Side-chain substitutions in a minibinder against a FecR domain protein

An exposed β-strand poses a particular chemical problem. Its backbone offers hydrogen bonds to a partner strand, but water can satisfy the same groups, so a binder must also fit the side chains around them. The site considered here, on a FecR protein domain-containing protein from Burkholderiales, set such a strand among hydrophobic, polar and charged residues. All structures and changes in binding described below were predicted by computation, and none was confirmed by measurement.

Target sequence: MRSQAIKYALLLACGCPPVFDAHAGDAIGIVKTVKGSVHIERASAPVGVAVGSEVFASDRVMTGAASSVGITLRDNTLLTEGADSVLDLNKFAFNTTTYDGALDVSIKRGSLAVVDGKLAKANPEAVRYSTPTTTLGVRGTEFIIEVGGSGENGH

Starting binder sequence: NNPDFEKYGPPTIYMDPRESDDPDYMVVTFSQEQGPYRMRFTLELPKSFSMQEIIAAATRRFRELVAEEQ

Modelled complex:
Amino acid sequence: MRSQAIKYALLLACGCPPVFDAHAGDAIGIVKTVKGSVHIERASAPVGVAVGSEVFASDRVMTGAASSVGITLRDNTLLTEGADSVLDLNKFAFNTTTYDGALDVSIKRGSLAVVDGKLAKANPEAVRYSTPTTTLGVRGTEFIIEVGGSGENGH
Amino acid sequence: NNPDFEKYGPPTIYMDPRESDDPDYMVVTFSQEQGPYRMRFTLELPKSFSMQEIIAAATRRFRELVAEEQ
């Protein structure tokens, strides 16, 4: 009569599937290159960065002088953060079957080079790059965003 | 300098580039929003422009259009 017995059987048979969705999220990308001083400010603690380090949503990636880091996201978006930079990985989701998802990244200071991945090519409206002065949606390509540290605005 | 626009926070700029007849240029359709203002316009820009130069050109045109709306 009720589907309650079916729900109980599925929960018992599957063990943990709903619980895994409630965990801190999966890695959204991997560090591919590191030069100089790079670290991540994460909710639990600051984390050192090396090639192969995983990155997660809500990570803040910070670079020092003469430093850089390359990050490849799960949709093959390539993010290259330049020197003296602060990059917030606010949100990333990508469904490899439907190509649905979202990418939300902020560059607070310094520079960010972007090579669009599968999400941006399939769903450009789902991808946003923000600076303190601008939120950008860019249809498919590669580009560089620079944010001045002095706050001077010639216009 | 943009004293009136600072009160609305940062703009949102959507850019849709396409090829120009001149291979050194691109044609970019902008949808730009800031506060109560929303403008859609097209500029032909050199492909060599940095993102900062593109944003500056778009913002200049956006502000001209806002001023003309009145």
């Amino acid at each position: 009569m009720r589907s309650q017995a079916i729900k109980y059987a599925l929960l018992l048979a599957c063990g943990c599937p709903p619980v895994f969705d409630a965990h801190a999220g999966d890695a959204i990308g991997i560090v591919k290159t590191v030069k100089g001083s790079v670290h991540i400010e994460r909710a639990s603690a600051p984390v050192g960065v090396a090639v192969g380090s995983e990155v997660f949503a809500s990570d803040r990636v910070m670079t020092g002088a003469a430093s850089s880091v390359g990050i490849t996201l799960r949709d093959n978006t390539l993010l290259t953060e330049g020197a003296d930079s602060v990059l917030d990985l606010n949100k990333f989701a990508f469904n490899t079957t439907t190509y649905d998802g979202a990418l939300d990244v902020s560059i607070k200071r310094g520079s960010l080079a972007v090579v669009d991945g599968k999400l941006a090519k399939a769903n450009p409206e789902a991808v946003r790059y923000s600076t303190p002065t601008t939120t950008l949606g860019v249809r498919g390509t590669e580009f560089i965003i620079e944010v001045g540290g002095s706050g001077e605005n010639g216009h | 300098n943009n004293p009136d626009f600072e009160k609305y926070g940062p703009p949102t700029i959507y850019m849709d580039p396409r090829e120009s007849d001149d291979p050194d240029y691109m044609v970019v359709t902008f949808s730009q929003e800031q506060g109560p203002y929303r403008m859609r316009f097209t500029l032909e820009l050199p492909k060599s422009f940095s993102m900062q130069e593109i944003i500056a050109a778009a913002t200049r045109r956006f502000r001209e259009l806002v001023a003309e709306e009145q």

The binder had 70 residues, so every residue numbered above 100 below belongs to the target. In the starting model, the binder's first strand and the loop before it ran along target residues T133 to R139, while its second helix lay against L136 and the strand containing F143. Each design was made from the best one so far, called the parent, and compared with it. Substitutions were carried forward only when a design became the new parent.

1. Y14R replaced a tyrosine in the binder's first strand that lay against target G137 and hydrogen-bonded to R139. The design ranked lower than the parent. It could not be placed reliably on the target, so its contacts were unknown. Losing the ring and bringing a positive charge near R139 may both have contributed.

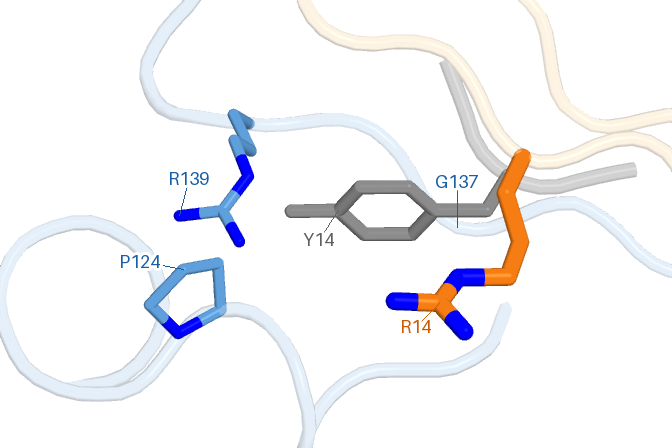
Y14R is shown with the old side chain in gray, the new one in orange, and target P124, G137 and R139 in blue. Here and below, any dashes link polar atoms that lie close in one sampled model; some don't hold up in repeat predictions, and the text doesn't count them.

2. T12S and Y14F changed two first-strand residues: the threonine resting on target T135 and the tyrosine touching G137 and R139. The calculation strongly favored this design, which became the parent. S12 only grazed T135, while F14 gave up the hydrogen bond and nestled against P124, G137 and R139. Glycine leaves room for a flat ring, and this spot may have suited one without a hydroxyl, although the effects of the two substitutions were not separated.

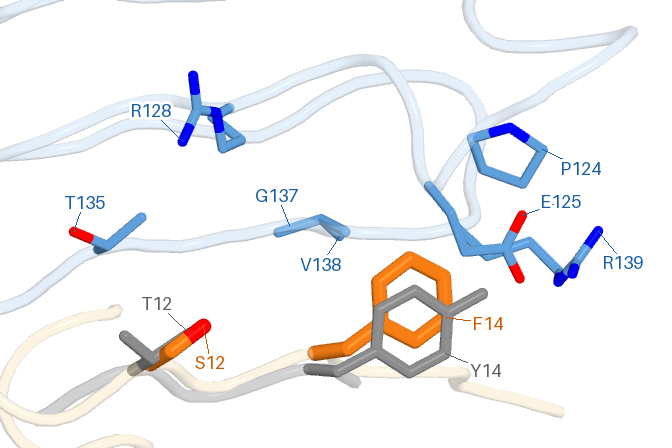
Y14F and T12S are shown with target P124, T135, G137 and R139.

3. F14N put a small amide in place of the ring that contacted target P124, G137 and R139. It was predicted to weaken binding greatly. No dependable complex emerged, plausibly because asparagine was too short and polar to cover the surface between the proline and the arginine.

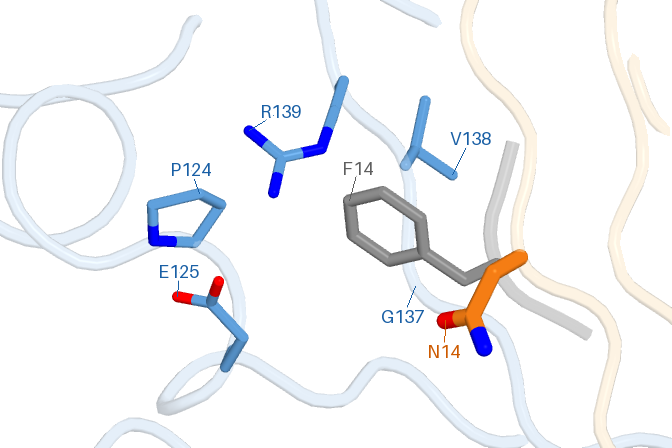
F14N appears beside target P124, E125, G137 and R139.

4. Q52N shortened a side chain in the binder's second helix by one methylene. The glutamine had touched target E146 in the starting model but had no consistent partner in the parent. This design ranked higher and became the parent, carrying T12S, Y14F and Q52N. N52 hydrogen-bonded to the backbone of E146, suggesting that the shorter, less flexible side chain held its amide in a more suitable position.

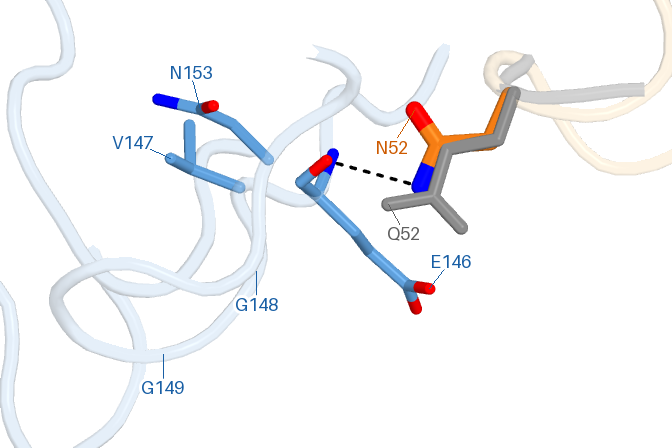
Q52N is shown with target E146, V147 and G148.

5. F14Q exchanged the phenylalanine, which in this parent touched target P124, E125, G137 and R139, for glutamine. The result was far inferior by the score. Q14 made only glancing contact with G137, though binder M15 gained a contact with V138. Even with more reach than asparagine, a flexible amide apparently could not replace the ring's broad face.

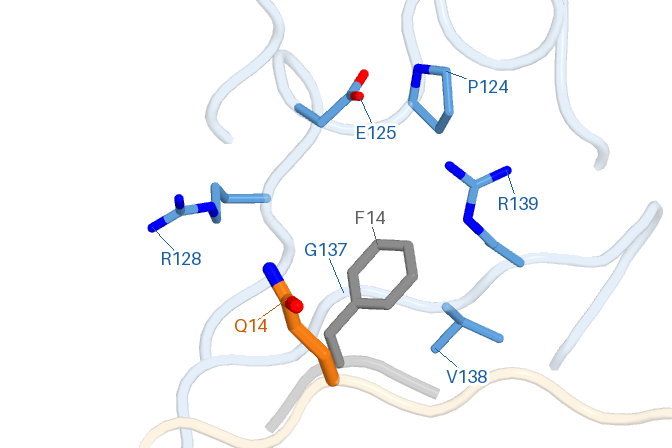
F14Q is drawn among target P124, E125, G137, V138 and R139.

6. P11V and D16Y altered both ends of the paired segment. The loop residue P11 sat against target T134 and shared a backbone hydrogen bond with T135, while D16 in the strand formed a salt bridge with R139. Together the substitutions were predicted to be severely damaging, and the binder's position became uncertain. Valine may have loosened the loop and tyrosine removed the charge pairing, but this design could not apportion the loss.

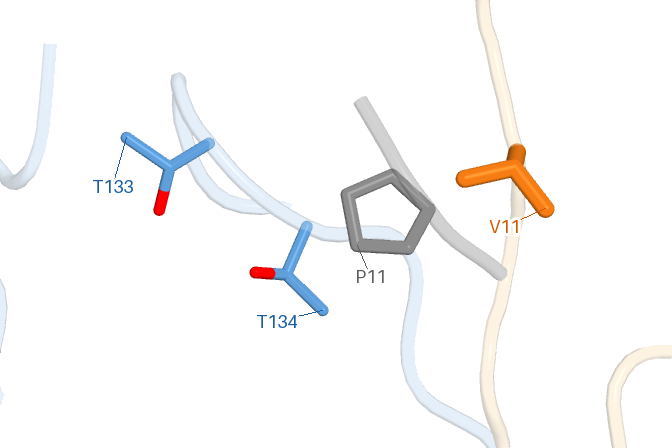
P11V is shown near target T133 and T134, with the variant laid onto the parent's pose.

7. I13V and M15Y changed the middle of the first strand. I13 touched target T134 and made backbone hydrogen bonds with T135 and G137, and M15 continued that pairing with G137 and R139. The design ranked far lower, with no trustworthy placement. Both new residues retained the backbone groups needed for pairing, so the cause probably lay in side-chain fit: less bulk at 13, a rigid ring at 15, or both.

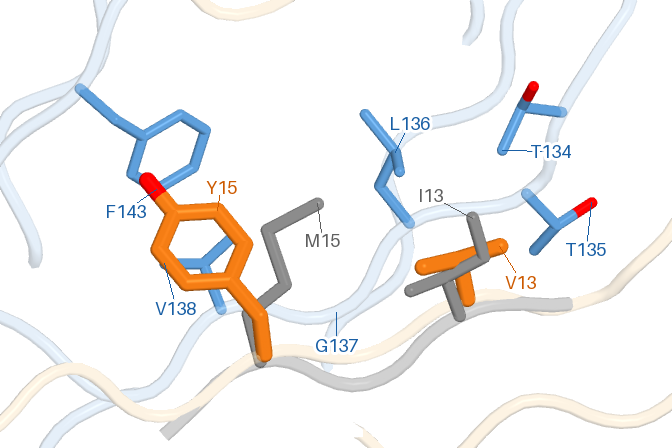
I13V and M15Y are overlaid on the parent's pose beside target T134 to V138 and F143.

8. P11L and F14N replaced the loop proline next to target T134 and T135 and the ring spanning P124, E125, G137 and R139. The calculation heavily disfavored the pair and gave no clear binding geometry. F14N had already incurred a large penalty alone, so little could be inferred about leucine at 11.

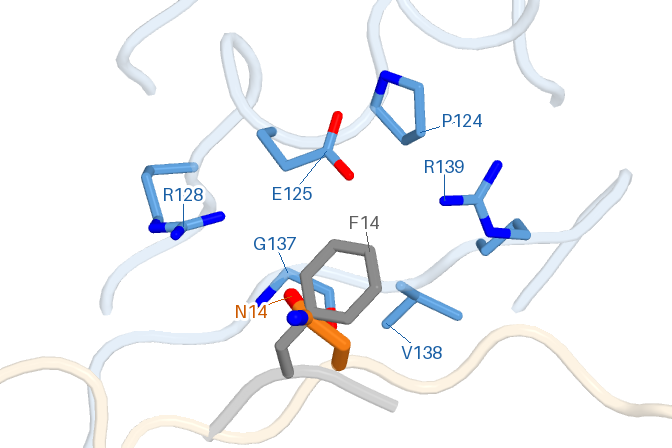
F14N is superimposed on the parent's pose with target P124, E125, G137 and R139.

9. M15A trimmed to a methyl group the strand residue whose backbone bonded to target G137 and R139. Binding was predicted to weaken sharply, and the complex could not be modelled with confidence. The parent's contacts did not explain this, since alanine can make the same backbone bonds. Methionine may have supported nearby packing, or alanine's lower preference for β-structure may have mattered.

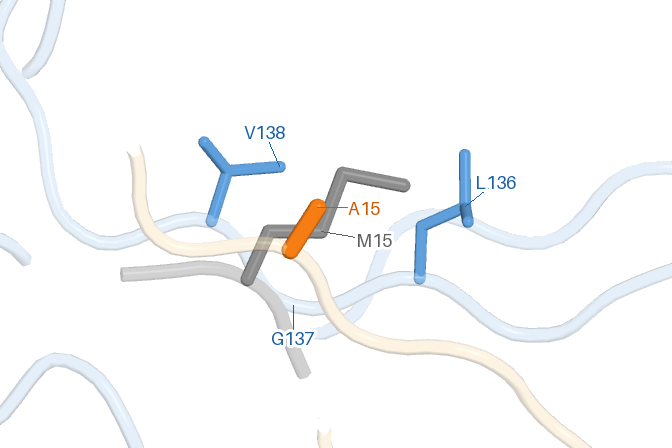
M15A is shown in the parent's pose near target L136, G137 and V138.

10. P11L and F14L placed leucines at the loop position beside target T134 and T135 and the strand position facing P124, E125, G137 and R139. This design fell far below the parent in rank and lacked a reliable pose. Leucine is hydrophobic but not flat, so shape may have mattered at 14, although losing the proline could also have explained the result.

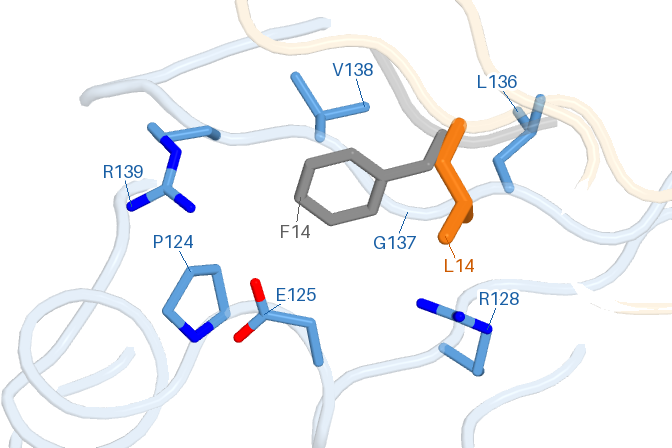
F14L is laid onto the parent's pose among target P124, E125, G137 and R139.

11. P11Q and M51L changed the proline adjoining target T134 and T135 and a second-helix methionine that leaned on L136 and F143. The combination was predicted to be highly damaging. Its interface remained unresolved. Branched leucine might have fitted the hydrophobic patch less well than flexible methionine, or glutamine might have freed a loop that proline had restrained.

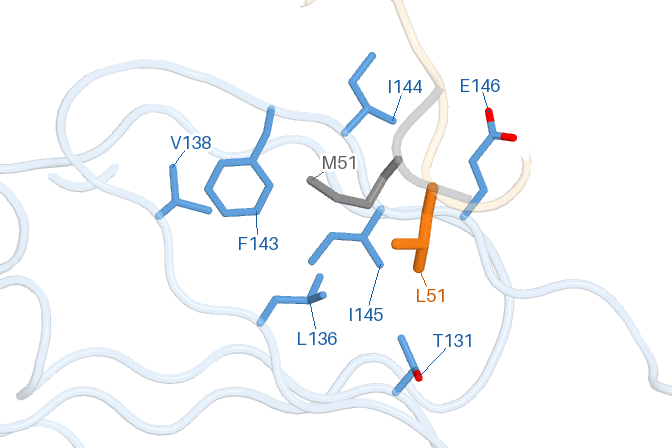
M51L appears with target L136, V138, F143 and I144.

12. S12N and I55M replaced a strand serine that brushed target R128 and T135 and a second-helix isoleucine resting on L136. The design was disfavored by the calculation. Yet N12 hydrogen-bonded to R128 and lay against T135, M55 reached both T134 and L136, and binder I13 and M15 gained contact with L136. These additions did not explain the lower rank, though ordering a flexible side chain or stripping water from an amide can cost more than a contact returns.

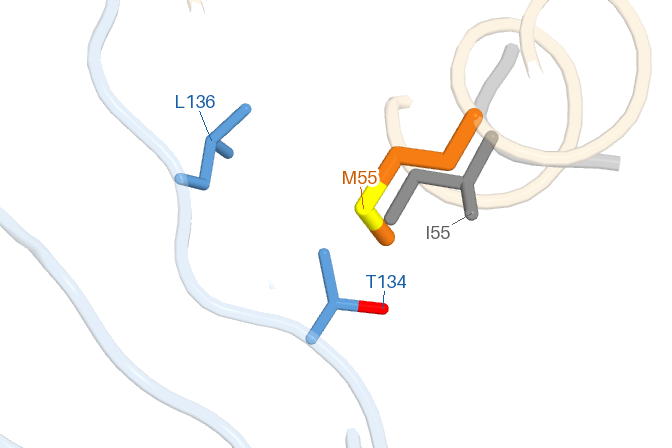
I55M is shown beside target T134 and L136.

13. P10R introduced arginine at a binder loop position where proline had rested against target T133. It ranked far lower, and no bound arrangement was well defined. Because proline restricts its own backbone, it may have held the approach to the first strand in shape, which a long, charged side chain would be unlikely to do.

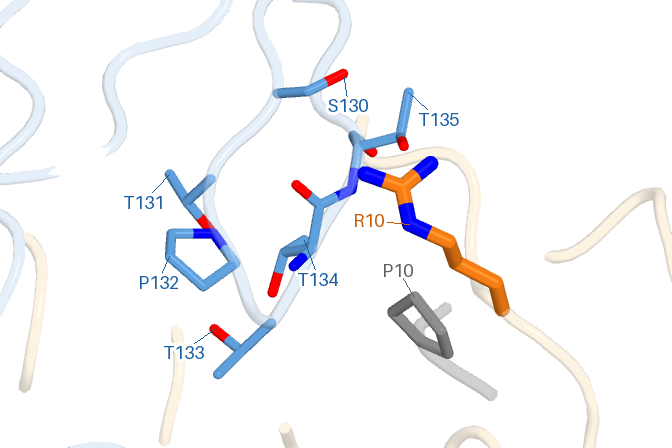
P10R is overlaid on the parent's pose near target P132, T133 and T134.

14. M51W and I55N changed the helix residues that both touched target L136, with M51 also reaching F143. By the score, the design was greatly inferior. Its contacts could not be assigned with any certainty. Tryptophan may have crowded the patch, and asparagine would have set a polar group against leucine, so either could have been responsible.

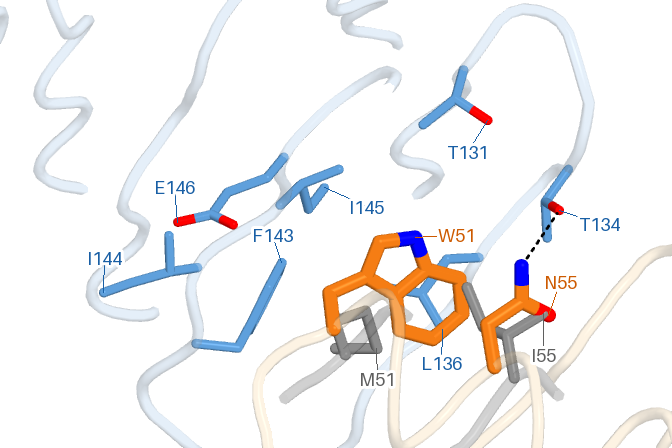
M51W and I55N are drawn with target T134, L136, F143 and I144.

15. M51Y replaced only the methionine lying against target L136 and F143. The calculation strongly disfavored it and left the binder without a convincing position. A rigid ring bearing a hydroxyl probably could not adapt to this surface as methionine did. That reading was also consistent with the paired designs containing leucine or tryptophan here.

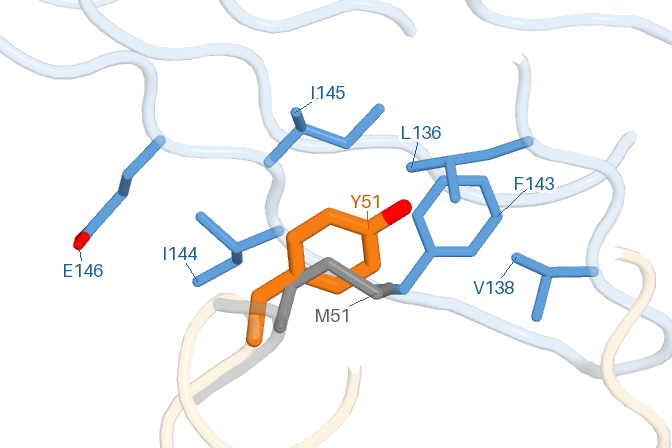
M51Y is shown in the parent's pose with target L136, V138 and F143.

16. D16Y, this time alone, removed the aspartate that lay alongside target R139 and formed a salt bridge with it. The substitution was predicted to weaken binding substantially. The binder adopted a different pose, in which Y16 touched R139 and F143. Those contacts apparently could not replace the charge pair, and this substitution could by itself have accounted for the outcome of design 6.

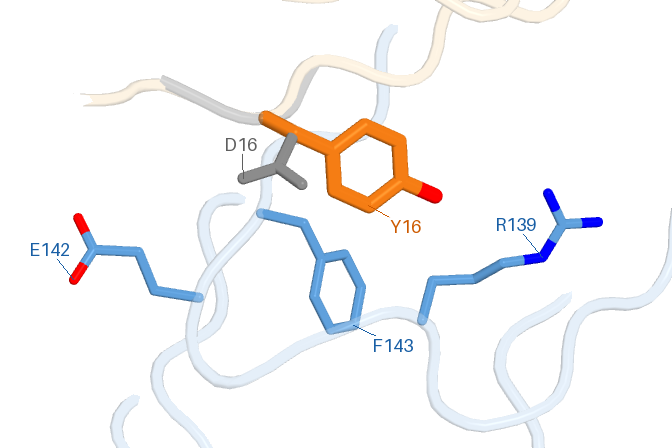
D16Y is shown with target R139, E142 and F143, with the parent laid onto the variant's pose.

17. D16E lengthened the acidic side chain paired with target R139. It was predicted to be tolerated, ranking about level with the parent, which was retained. E16 kept the salt bridge, while binder M15 gained contact with V138 and binder P17 lost contact with R139. Set beside D16Y, this suggested that charge mattered more than exact length.

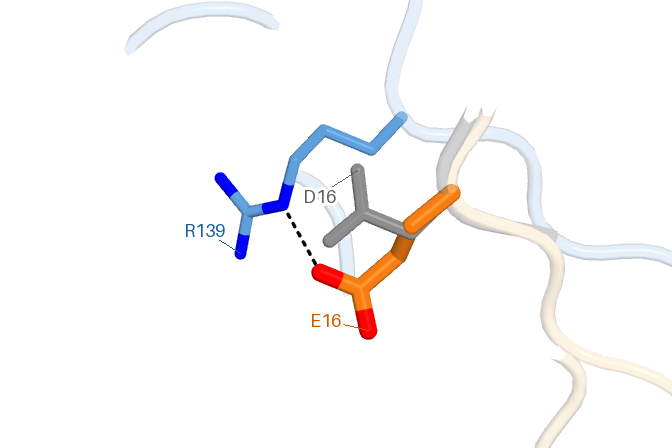
D16E appears beside target R139.

18. T29E added a negative charge in the binder's second strand, where threonine had made no lasting contact with the target. The ranking was essentially unchanged, and the substitution was not carried forward. E29 likewise found no target partner, which probably explained the neutral result, although binder M15 again picked up a contact with V138.

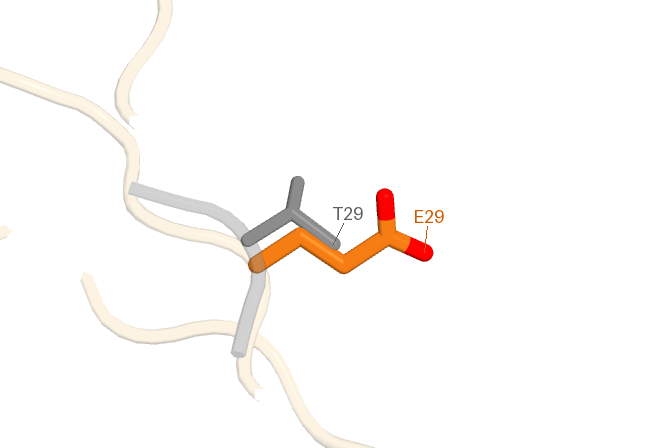
T29E is shown with no target residue close enough to be drawn.

The best overall was design 4, which carried T12S, Y14F and Q52N and ranked far higher than the starting binder. Its interface was predicted with confidence.

Final binder sequence: NNPDFEKYGPPSIFMDPRESDDPDYMVVTFSQEQGPYRMRFTLELPKSFSMNEIIAAATRRFRELVAEEQ

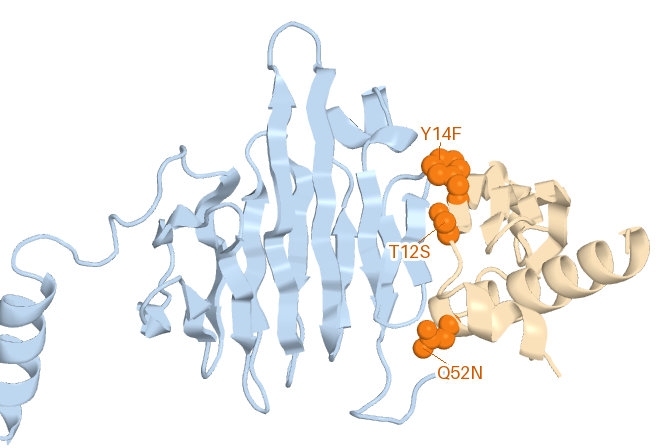
The whole final complex is shown with the target in pale blue, the binder in pale orange, and the side chains from T12S, Y14F and Q52N as orange spheres.

The predictions favored a binder that paired its backbone at positions 11, 13 and 15 with target T135, G137 and R139 and surrounded that pairing with closely fitted side chains. Position 14 was best served by phenylalanine, whose nonpolar ring spanned P124, E125, G137 and R139, accompanied by serine at 12. Position 16 called for a carboxylate facing R139, from either aspartate or glutamate. Proline at 10 and methionine at 15 were each preferred to the single substitution tried, whereas the case for keeping P11 and I13 rested only on combined changes.

On the helix, the predictions favored flexible, hydrophobic methionine at 51 against L136 and F143, and a short amide at 52 for the backbone of E146. Isoleucine at 55 also covered L136, though it was never varied alone. The calculations argued against polar or positively charged residues at 14, loss of the acid at 16, arginine at 10, truncation at 15 and aromatic bulk at 51. Additional contacts were not in themselves a sign of stronger predicted binding.